Interviewer: The site is marked by a phenylalanine at the end of a helix, among mostly polar and acidic residues. The target is chorismate mutase: MSETPNPEEMSLEELRREIEDIDREIVELIARRTYVADTVAAVKDERDLPTTDEGQEERVMERAGENAEQFDVDANLVKAIFRLLIELNKVEQRESR

The starting antibody Fv, numbered sequentially along each chain, is: VH: EVQLQQSGAELVKAGASVKLSCPASGLTLRIDIAHWVKQRPEQGLEWIGRIIIHKGKTKFDPKFQGKATITADTSSNTAYLQLSSLTSEDTAVYYCARMKGLTLKYWGQGTTLTVSS VL: DIQMTQSSSSFSVSLGDRVTITCKATEDINDRLAWYQQKPGSAPRLLISGASTLETGVPSRFSGSGSGKDYTLSITSLQTEDVATYYCQQYKKVVWTFGGGTKLEIK

Predicted complex (target, then binder):
Amino acid sequence: MSETPNPEEMSLEELRREIEDIDREIVELIARRTYVADTVAAVKDERDLPTTDEGQEERVMERAGENAEQFDVDANLVKAIFRLLIELNKVEQRESR
Amino acid sequence: EVQLQQSGAELVKAGASVKLSCPASGLTLRIDIAHWVKQRPEQGLEWIGRIIIHKGKTKFDPKFQGKATITADTSSNTAYLQLSSLTSEDTAVYYCARMKGLTLKYWGQGTTLTVSS
Amino acid sequence: DIQMTQSSSSFSVSLGDRVTITCKATEDINDRLAWYQQKPGSAPRLLISGASTLETGVPSRFSGSGSGKDYTLSITSLQTEDVATYYCQQYKKVVWTFGGGTKLEIK
């Protein structure tokens, strides 16, 4: 079905289940993002390029803040989340060496 | 199927106000944000503003401050554009659009507003 | 505000041509650029988002490229149904702004 029900029309139990579904989707996206980042790292390693690209990280952080503003979510908190995602990717890349 | 069925054409006298509507159906968006765009005859597209429907929170091009008011009714999934103190410069087609991701994917058919003296 | 300039207001083109439409922003918009097609009497149709991502259902003869301030929409093997006005639009910052439009006319 293509329509999402309005939360104001949902029972407490339905709302809790929707949050659980959202939480699962967030983790799936983190896993996909990690897979893509690992693939980038593999390509860089093949080409003897440095692992860290501070210019690209800054662009990621800037986009995160901009996207947060578009959806009216606190930009500083969203940036903090994306900093952790970047750090997660760095840990994953070091461990796979 | 996503449908944005805008309200019908309006002929309104200068100095009056008008309220245009844009109900939507078939959307599967997690967060629904409605935009309004103006197009004067034989002219380009001009962004008016947007509303985050469940919050009622708006942003506008400063050129439309005091001219345009954007509201929404979450229960009917309808966005509204109210235009006040109408002049001939307000004669235009007004489009509503809804976002997919960060871009305007879903567009209404447009409402033609004609302001008469 | 970020202003978007499409330097040509119209092109006369032939069927089968490769057409390139340009769009320039007054500041770096980090690929936050969309292209729309609008035919007379119709609403705009989203063609491309993120400067280069083709929307589902849009023919592969359309493509987008560019970065920073300078972006292009390319149409290969122009068809009769491509007669329209094309707008670029930045969505990096509110206020969102459109280019002035480029109208394609078949010779």

How do they meet?

Designer: Every structure and outcome here is computed, not measured. Heavy-chain Ile31, Ile33 and Leu102 surround the target's Phe71, heavy-chain lysines pair with its Asp72, and the light chain faces its Glu62 to Gln70 stretch.

Interviewer: What is the net effect of heavy-chain p.Gly26Lys with light-chain p.Arg32Gln?

Designer: A predicted gain, so both carry forward. In CDR-H1, Lys26 keeps glycine's backbone hydrogen bond to target Glu3. In CDR-L1, Gln32 replaces a salt bridge to target Glu66 and a hydrogen bond to Asn67 with a hydrogen bond to Glu66. These contacts don't explain the gain.

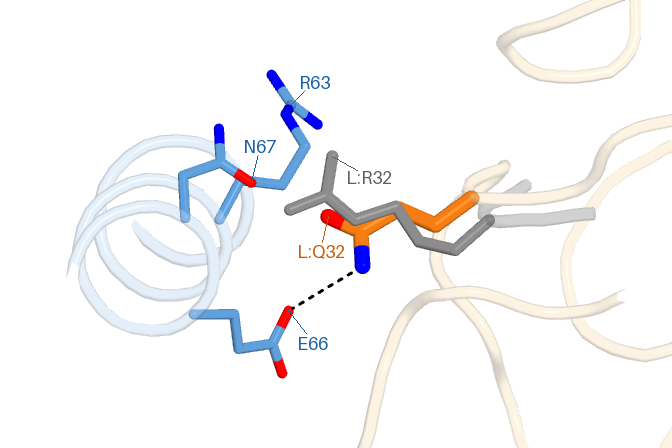
Light-chain p.Arg32Gln by target Arg63, Glu66 and Asn67, with the old side chain gray, the new orange and the target blue. Only one of the repeated predictions is pictured each time, with dashes for its possible hydrogen bonds; some don't hold up in repeat predictions, and the text doesn't count them.

Interviewer: Summarise the consequence of heavy-chain p.Lys26Leu with p.Leu27Trp.

Designer: Reduced predicted binding. Leu26 rests against target Glu3 without the hydrogen bond, and Trp27 only grazes Ser2 and Thr4, losing leucine's backbone bond to Thr4. This terminal stretch may need backbone pairing more than bulk.

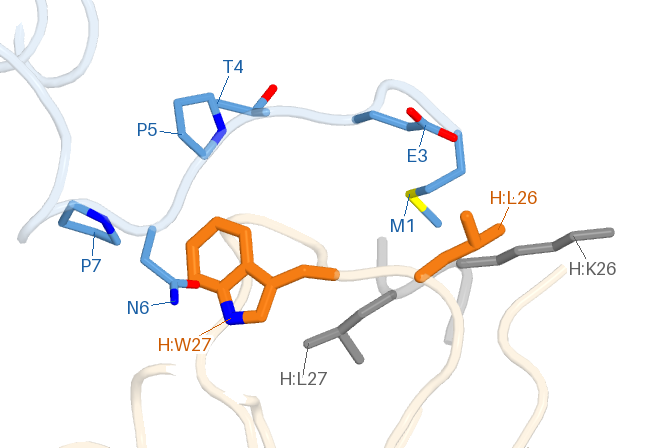
Heavy-chain p.Lys26Leu and p.Leu27Trp by target Glu3 and Thr4.

Interviewer: Is heavy-chain p.Ile33Pro with light-chain p.Tyr91Arg likely to hurt?

Designer: Yes, severely, by prediction. Ile33 lay against target Phe71, and Tyr91's backbone bonded to Gln70; now the antibody cannot be placed reliably. Proline may distort CDR-H1, but either mutation could be responsible.

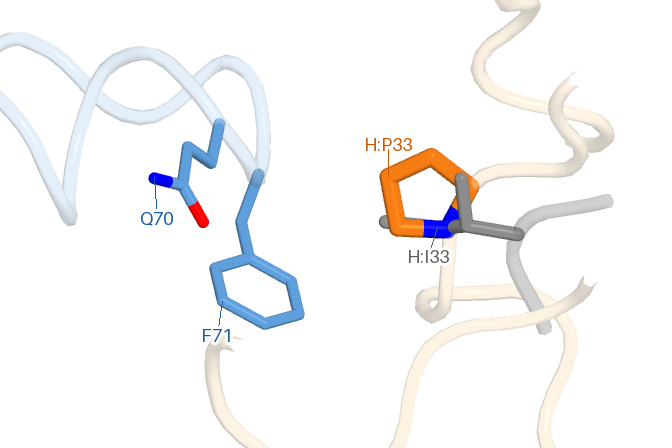
Heavy-chain p.Ile33Pro by target Gln70 and Phe71.

Interviewer: With heavy-chain p.Ile52Val and p.Lys57Met, would binding strengthen?

Designer: No, it is expected to weaken. Both CDR-H2 residues leaned on target Asp72 and now scarcely reach it. Valine is shorter, and uncharged methionine cannot keep the salt bridge. Heavy-chain Ile31 also leaves target Phe71.

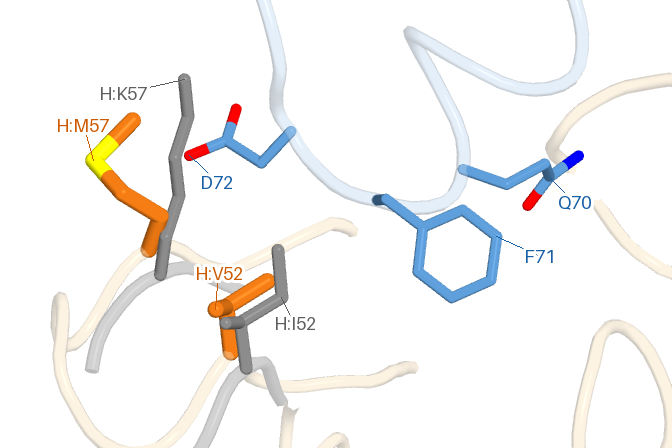
Heavy-chain p.Ile52Val and p.Lys57Met by target Phe71 and Asp72.

Interviewer: What is the net effect of heavy-chain p.Leu27Phe with p.Ile52Leu?

Designer: A large predicted loss. The originals supplied a backbone bond to target Thr4 and packing against Asp72. No dependable complex emerges, so the cause is unclear.

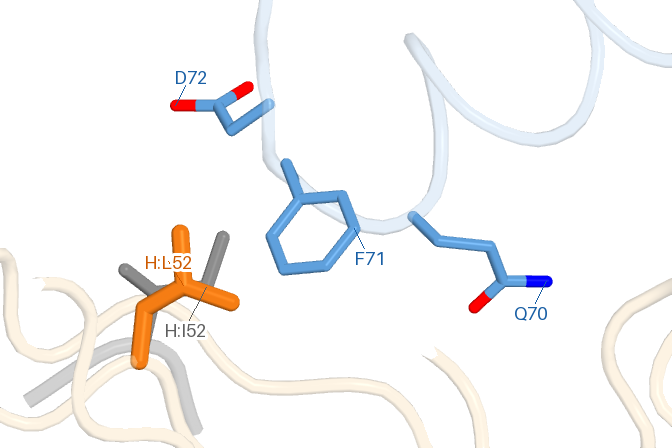
Heavy-chain p.Ile52Leu by target Gln70, Phe71 and Asp72.

Interviewer: Summarise heavy-chain p.Leu102Thr.

Designer: Weaker modelled binding. From CDR-H3, leucine covers target Asn67, Gln70 and Phe71, while threonine just brushes Asn67 and Gln70. It is probably too small and polar to cover the ring. Light-chain Lys92 also loses its salt bridge to target Glu66.

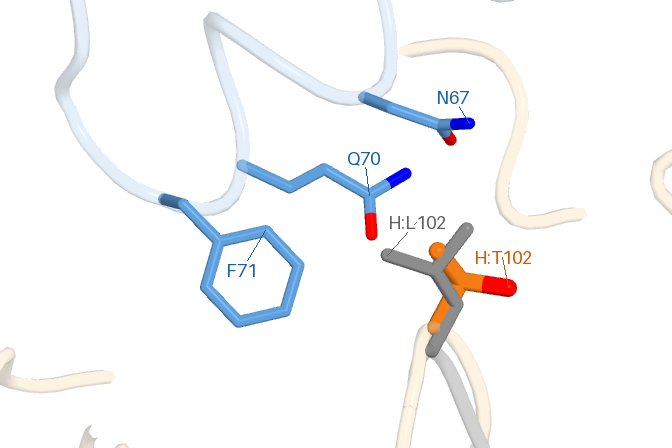
Heavy-chain p.Leu102Thr by target Asn67, Gln70 and Phe71.

Interviewer: Would heavy-chain p.Lys55Asn hurt the interaction?

Designer: Yes, the prediction says so. Lysine forms a salt bridge with target Asp72 and a hydrogen bond to its backbone. Asparagine offers only hydrogen bonding, suggesting that charge and reach matter here.

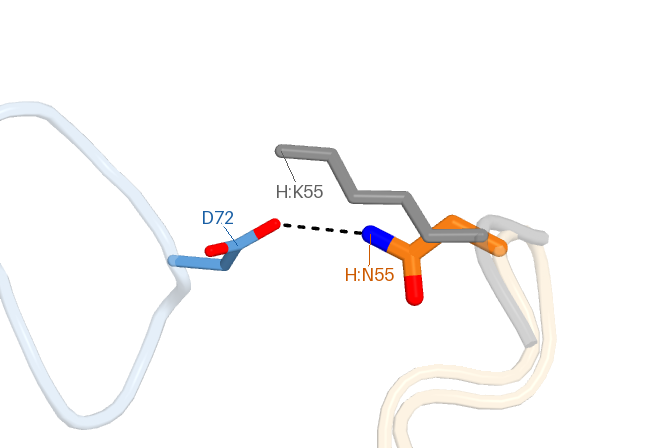
Heavy-chain p.Lys55Asn by target Asp72.

Interviewer: Would heavy-chain p.Leu27Pro with light-chain p.Lys92Arg strengthen binding?

Designer: No, computed binding weakens. Arg92 preserves the salt bridges to target Glu62 and Glu66, and heavy-chain Leu29 gains contact with Phe71, but Pro27 loses the backbone bond to Thr4. Proline lacks an amide hydrogen, making it the likelier cause, though this round cannot separate them.

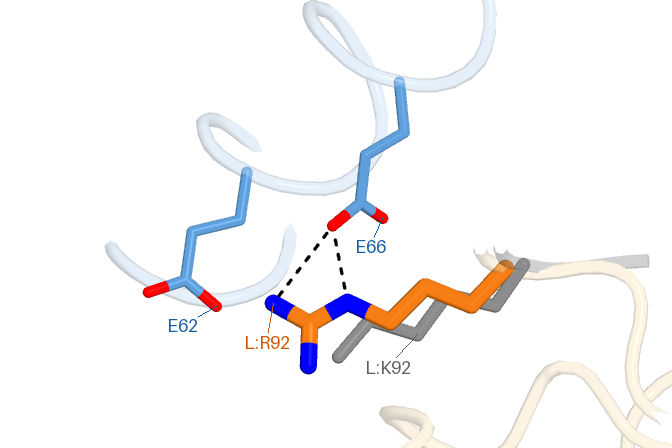
Light-chain p.Lys92Arg by target Glu62 and Glu66.

Interviewer: What is the net effect of light-chain p.Asn30Leu?

Designer: A predicted gain, and it joins the best design so far. Asparagine hydrogen-bonded to target Arg63. Leucine bonds to it through the backbone and nestles against Arg59, Glu62 and Arg63, probably exploiting their hydrocarbon stems. Light-chain Gln32 gains contacts with target Arg63 and Asn67, while light-chain Lys92 trades its Glu66 salt bridge for a backbone bond to Gln70.

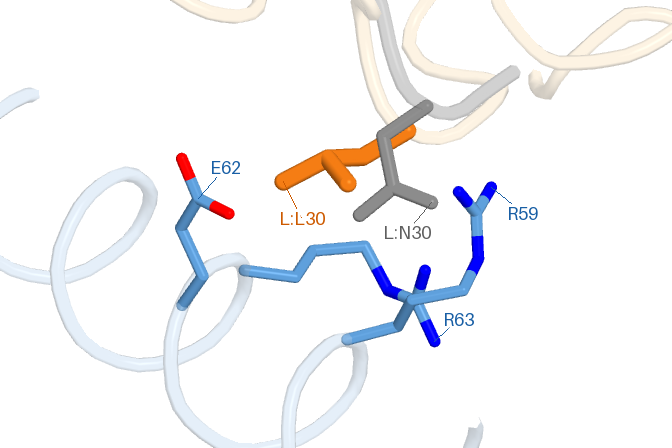
Light-chain p.Asn30Leu by target Arg59, Glu62 and Arg63.

Interviewer: Summarise light-chain p.Lys92Ala.

Designer: Reduced binding is predicted. This CDR-L3 lysine pairs with target Glu62, lies along Glu66 and bonds through its backbone to Gln70. Alanine hardly meets Glu66 or Gln70, apparently lacking the length and charge this acidic face suits.

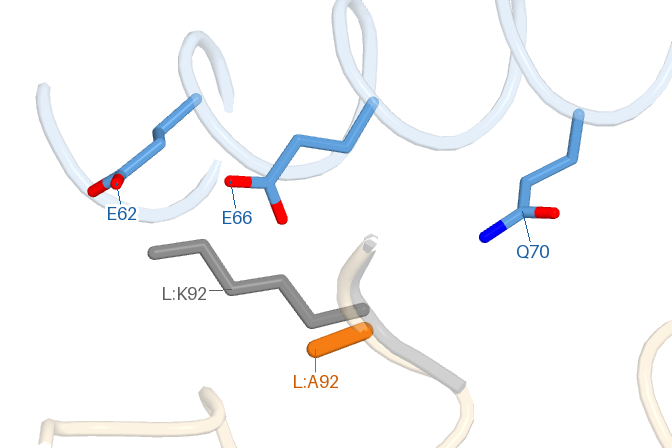
Light-chain p.Lys92Ala by target Glu62, Glu66 and Gln70.

Interviewer: Is heavy-chain p.Ile52Leu alone likely to hurt?

Designer: Yes, in the model. Leucine still sits against target Asp72, and heavy-chain His54 gains contact with Asn6, but light-chain Leu30 loses its backbone bond to Arg63. The different branching may shift the whole fit.

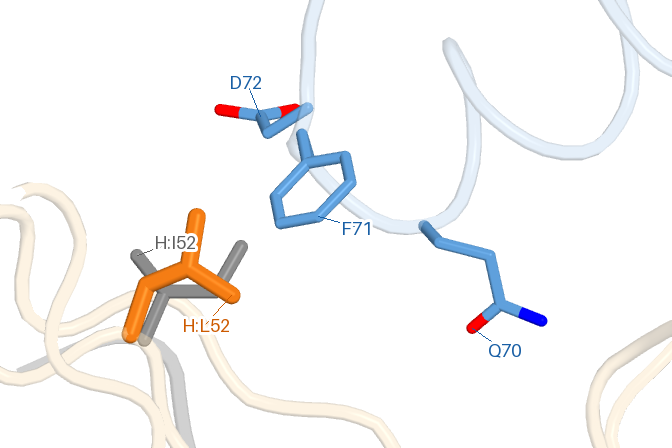
Heavy-chain p.Ile52Leu by target Gln70, Phe71 and Asp72.

Interviewer: Would heavy-chain p.Arg30Gly with light-chain p.Leu30Phe bind more strongly?

Designer: No, predicted binding falls sharply, with no trustworthy arrangement. Glycine cannot keep arginine's salt bridge to target Glu25, and phenylalanine may crowd leucine's place by Arg59, Glu62 and Arg63. Either could matter.

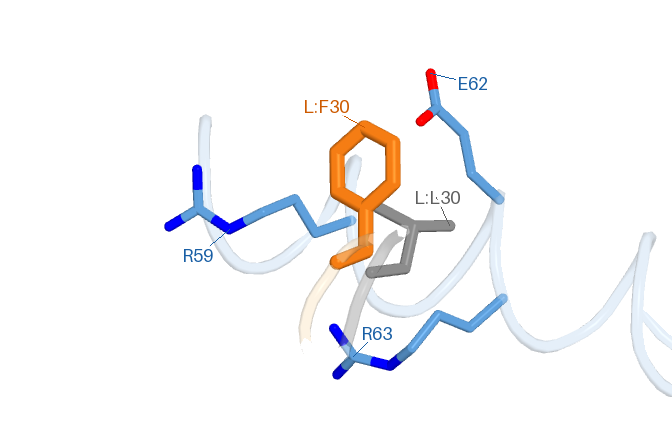
Light-chain p.Leu30Phe by target Arg59, Glu62 and Arg63.

Interviewer: What is the net effect of heavy-chain p.Ile31Val with light-chain p.Leu30Tyr?

Designer: A large computed loss, again without a reliable complex. Valine shortens a side chain that touched target Phe71, and tyrosine puts another ring by Arg63. Aromatics look suspect there, but neither is tried alone.

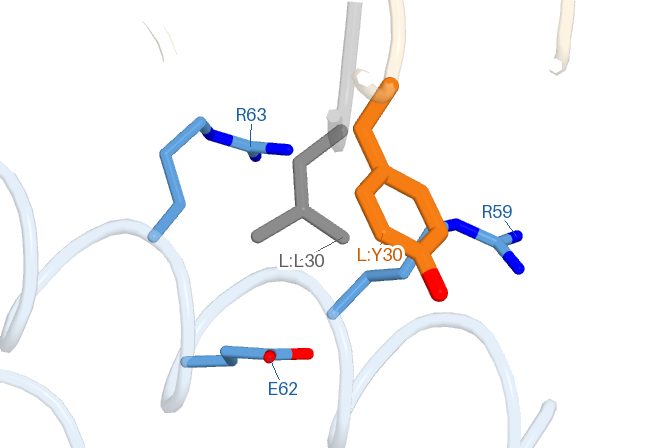
Light-chain p.Leu30Tyr by target Arg59, Glu62 and Arg63.

Interviewer: Summarise heavy-chain p.Ile33Thr.

Designer: Predicted binding is essentially unaltered, and isoleucine stays. Heavy-chain positions 33 and 31 both let go of target Phe71, but heavy-chain Ile52 now meets it and Lys26 reaches the target's Met1, which may compensate.

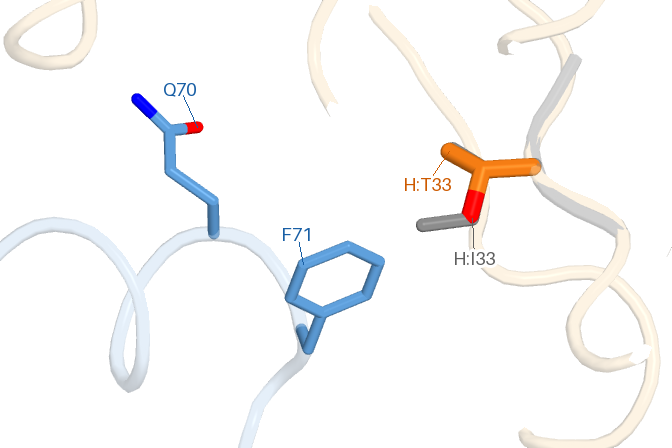
Heavy-chain p.Ile33Thr by target Gln70 and Phe71.

Interviewer: Is heavy-chain p.Leu29Met with p.Gly56Arg likely to hurt?

Designer: No, it is predicted to help, and both are kept. Neither original holds a steady contact. Met29 adds a backbone bond to target Thr4, while Arg56 stays unengaged. Light-chain Lys93 gains a salt bridge to target Glu66, and heavy-chain framework Thr74 loses its backbone bond to Asn6. Neither mutation can take sole credit.

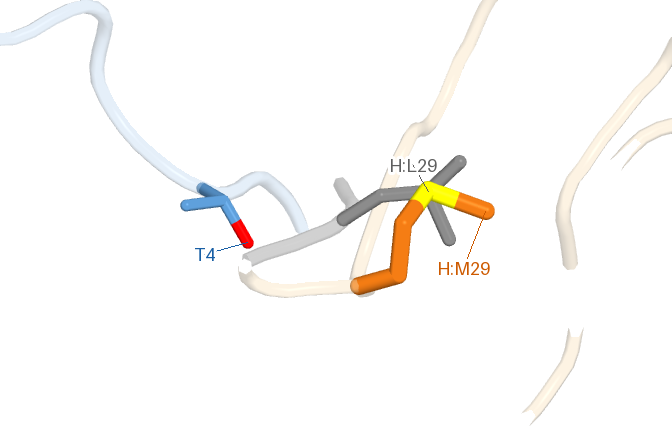
Heavy-chain p.Leu29Met by target Thr4.

Interviewer: Which design is best overall?

Designer: It carries heavy-chain p.Gly26Lys, p.Leu29Met and p.Gly56Arg with light-chain p.Asn30Leu and p.Arg32Gln: VH: EVQLQQSGAELVKAGASVKLSCPASKLTMRIDIAHWVKQRPEQGLEWIGRIIIHKRKTKFDPKFQGKATITADTSSNTAYLQLSSLTSEDTAVYYCARMKGLTLKYWGQGTTLTVSS VL: DIQMTQSSSSFSVSLGDRVTITCKATEDILDQLAWYQQKPGSAPRLLISGASTLETGVPSRFSGSGSGKDYTLSITSLQTEDVATYYCQQYKKVVWTFGGGTKLEIK

It is predicted to bind far better than the start, with moderate confidence in the interface.

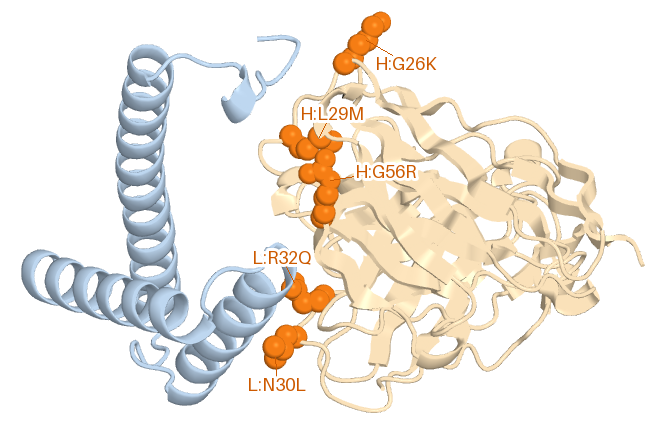
The final complex, with the target pale blue, the binder pale orange and the changed side chains as orange spheres.

Interviewer: What does this target want from a binder?

Designer: The predictions favor nonpolar cover for its Phe71, notably heavy-chain Leu102, though position 33 tolerates threonine. Its Asp72 suits heavy-chain Ile52 with lysines at 55 and 57. Its Glu62 and Glu66 suit long, positive side chains at light-chain 92 and 93, and the stems around its Arg63 suit light-chain Leu30. Its Glu3 and Thr4 take backbone bonds from heavy-chain 26 to 29.

The predictions disfavor shrinking heavy-chain Leu102, reshaping heavy-chain Ile52, or removing the charge at heavy-chain 55 or light-chain 92. On evidence from paired mutations only, they also caution against aromatics at light-chain 30 or heavy-chain 27, prolines in CDR-H1, and giving up heavy-chain Arg30's salt bridge to target Glu25.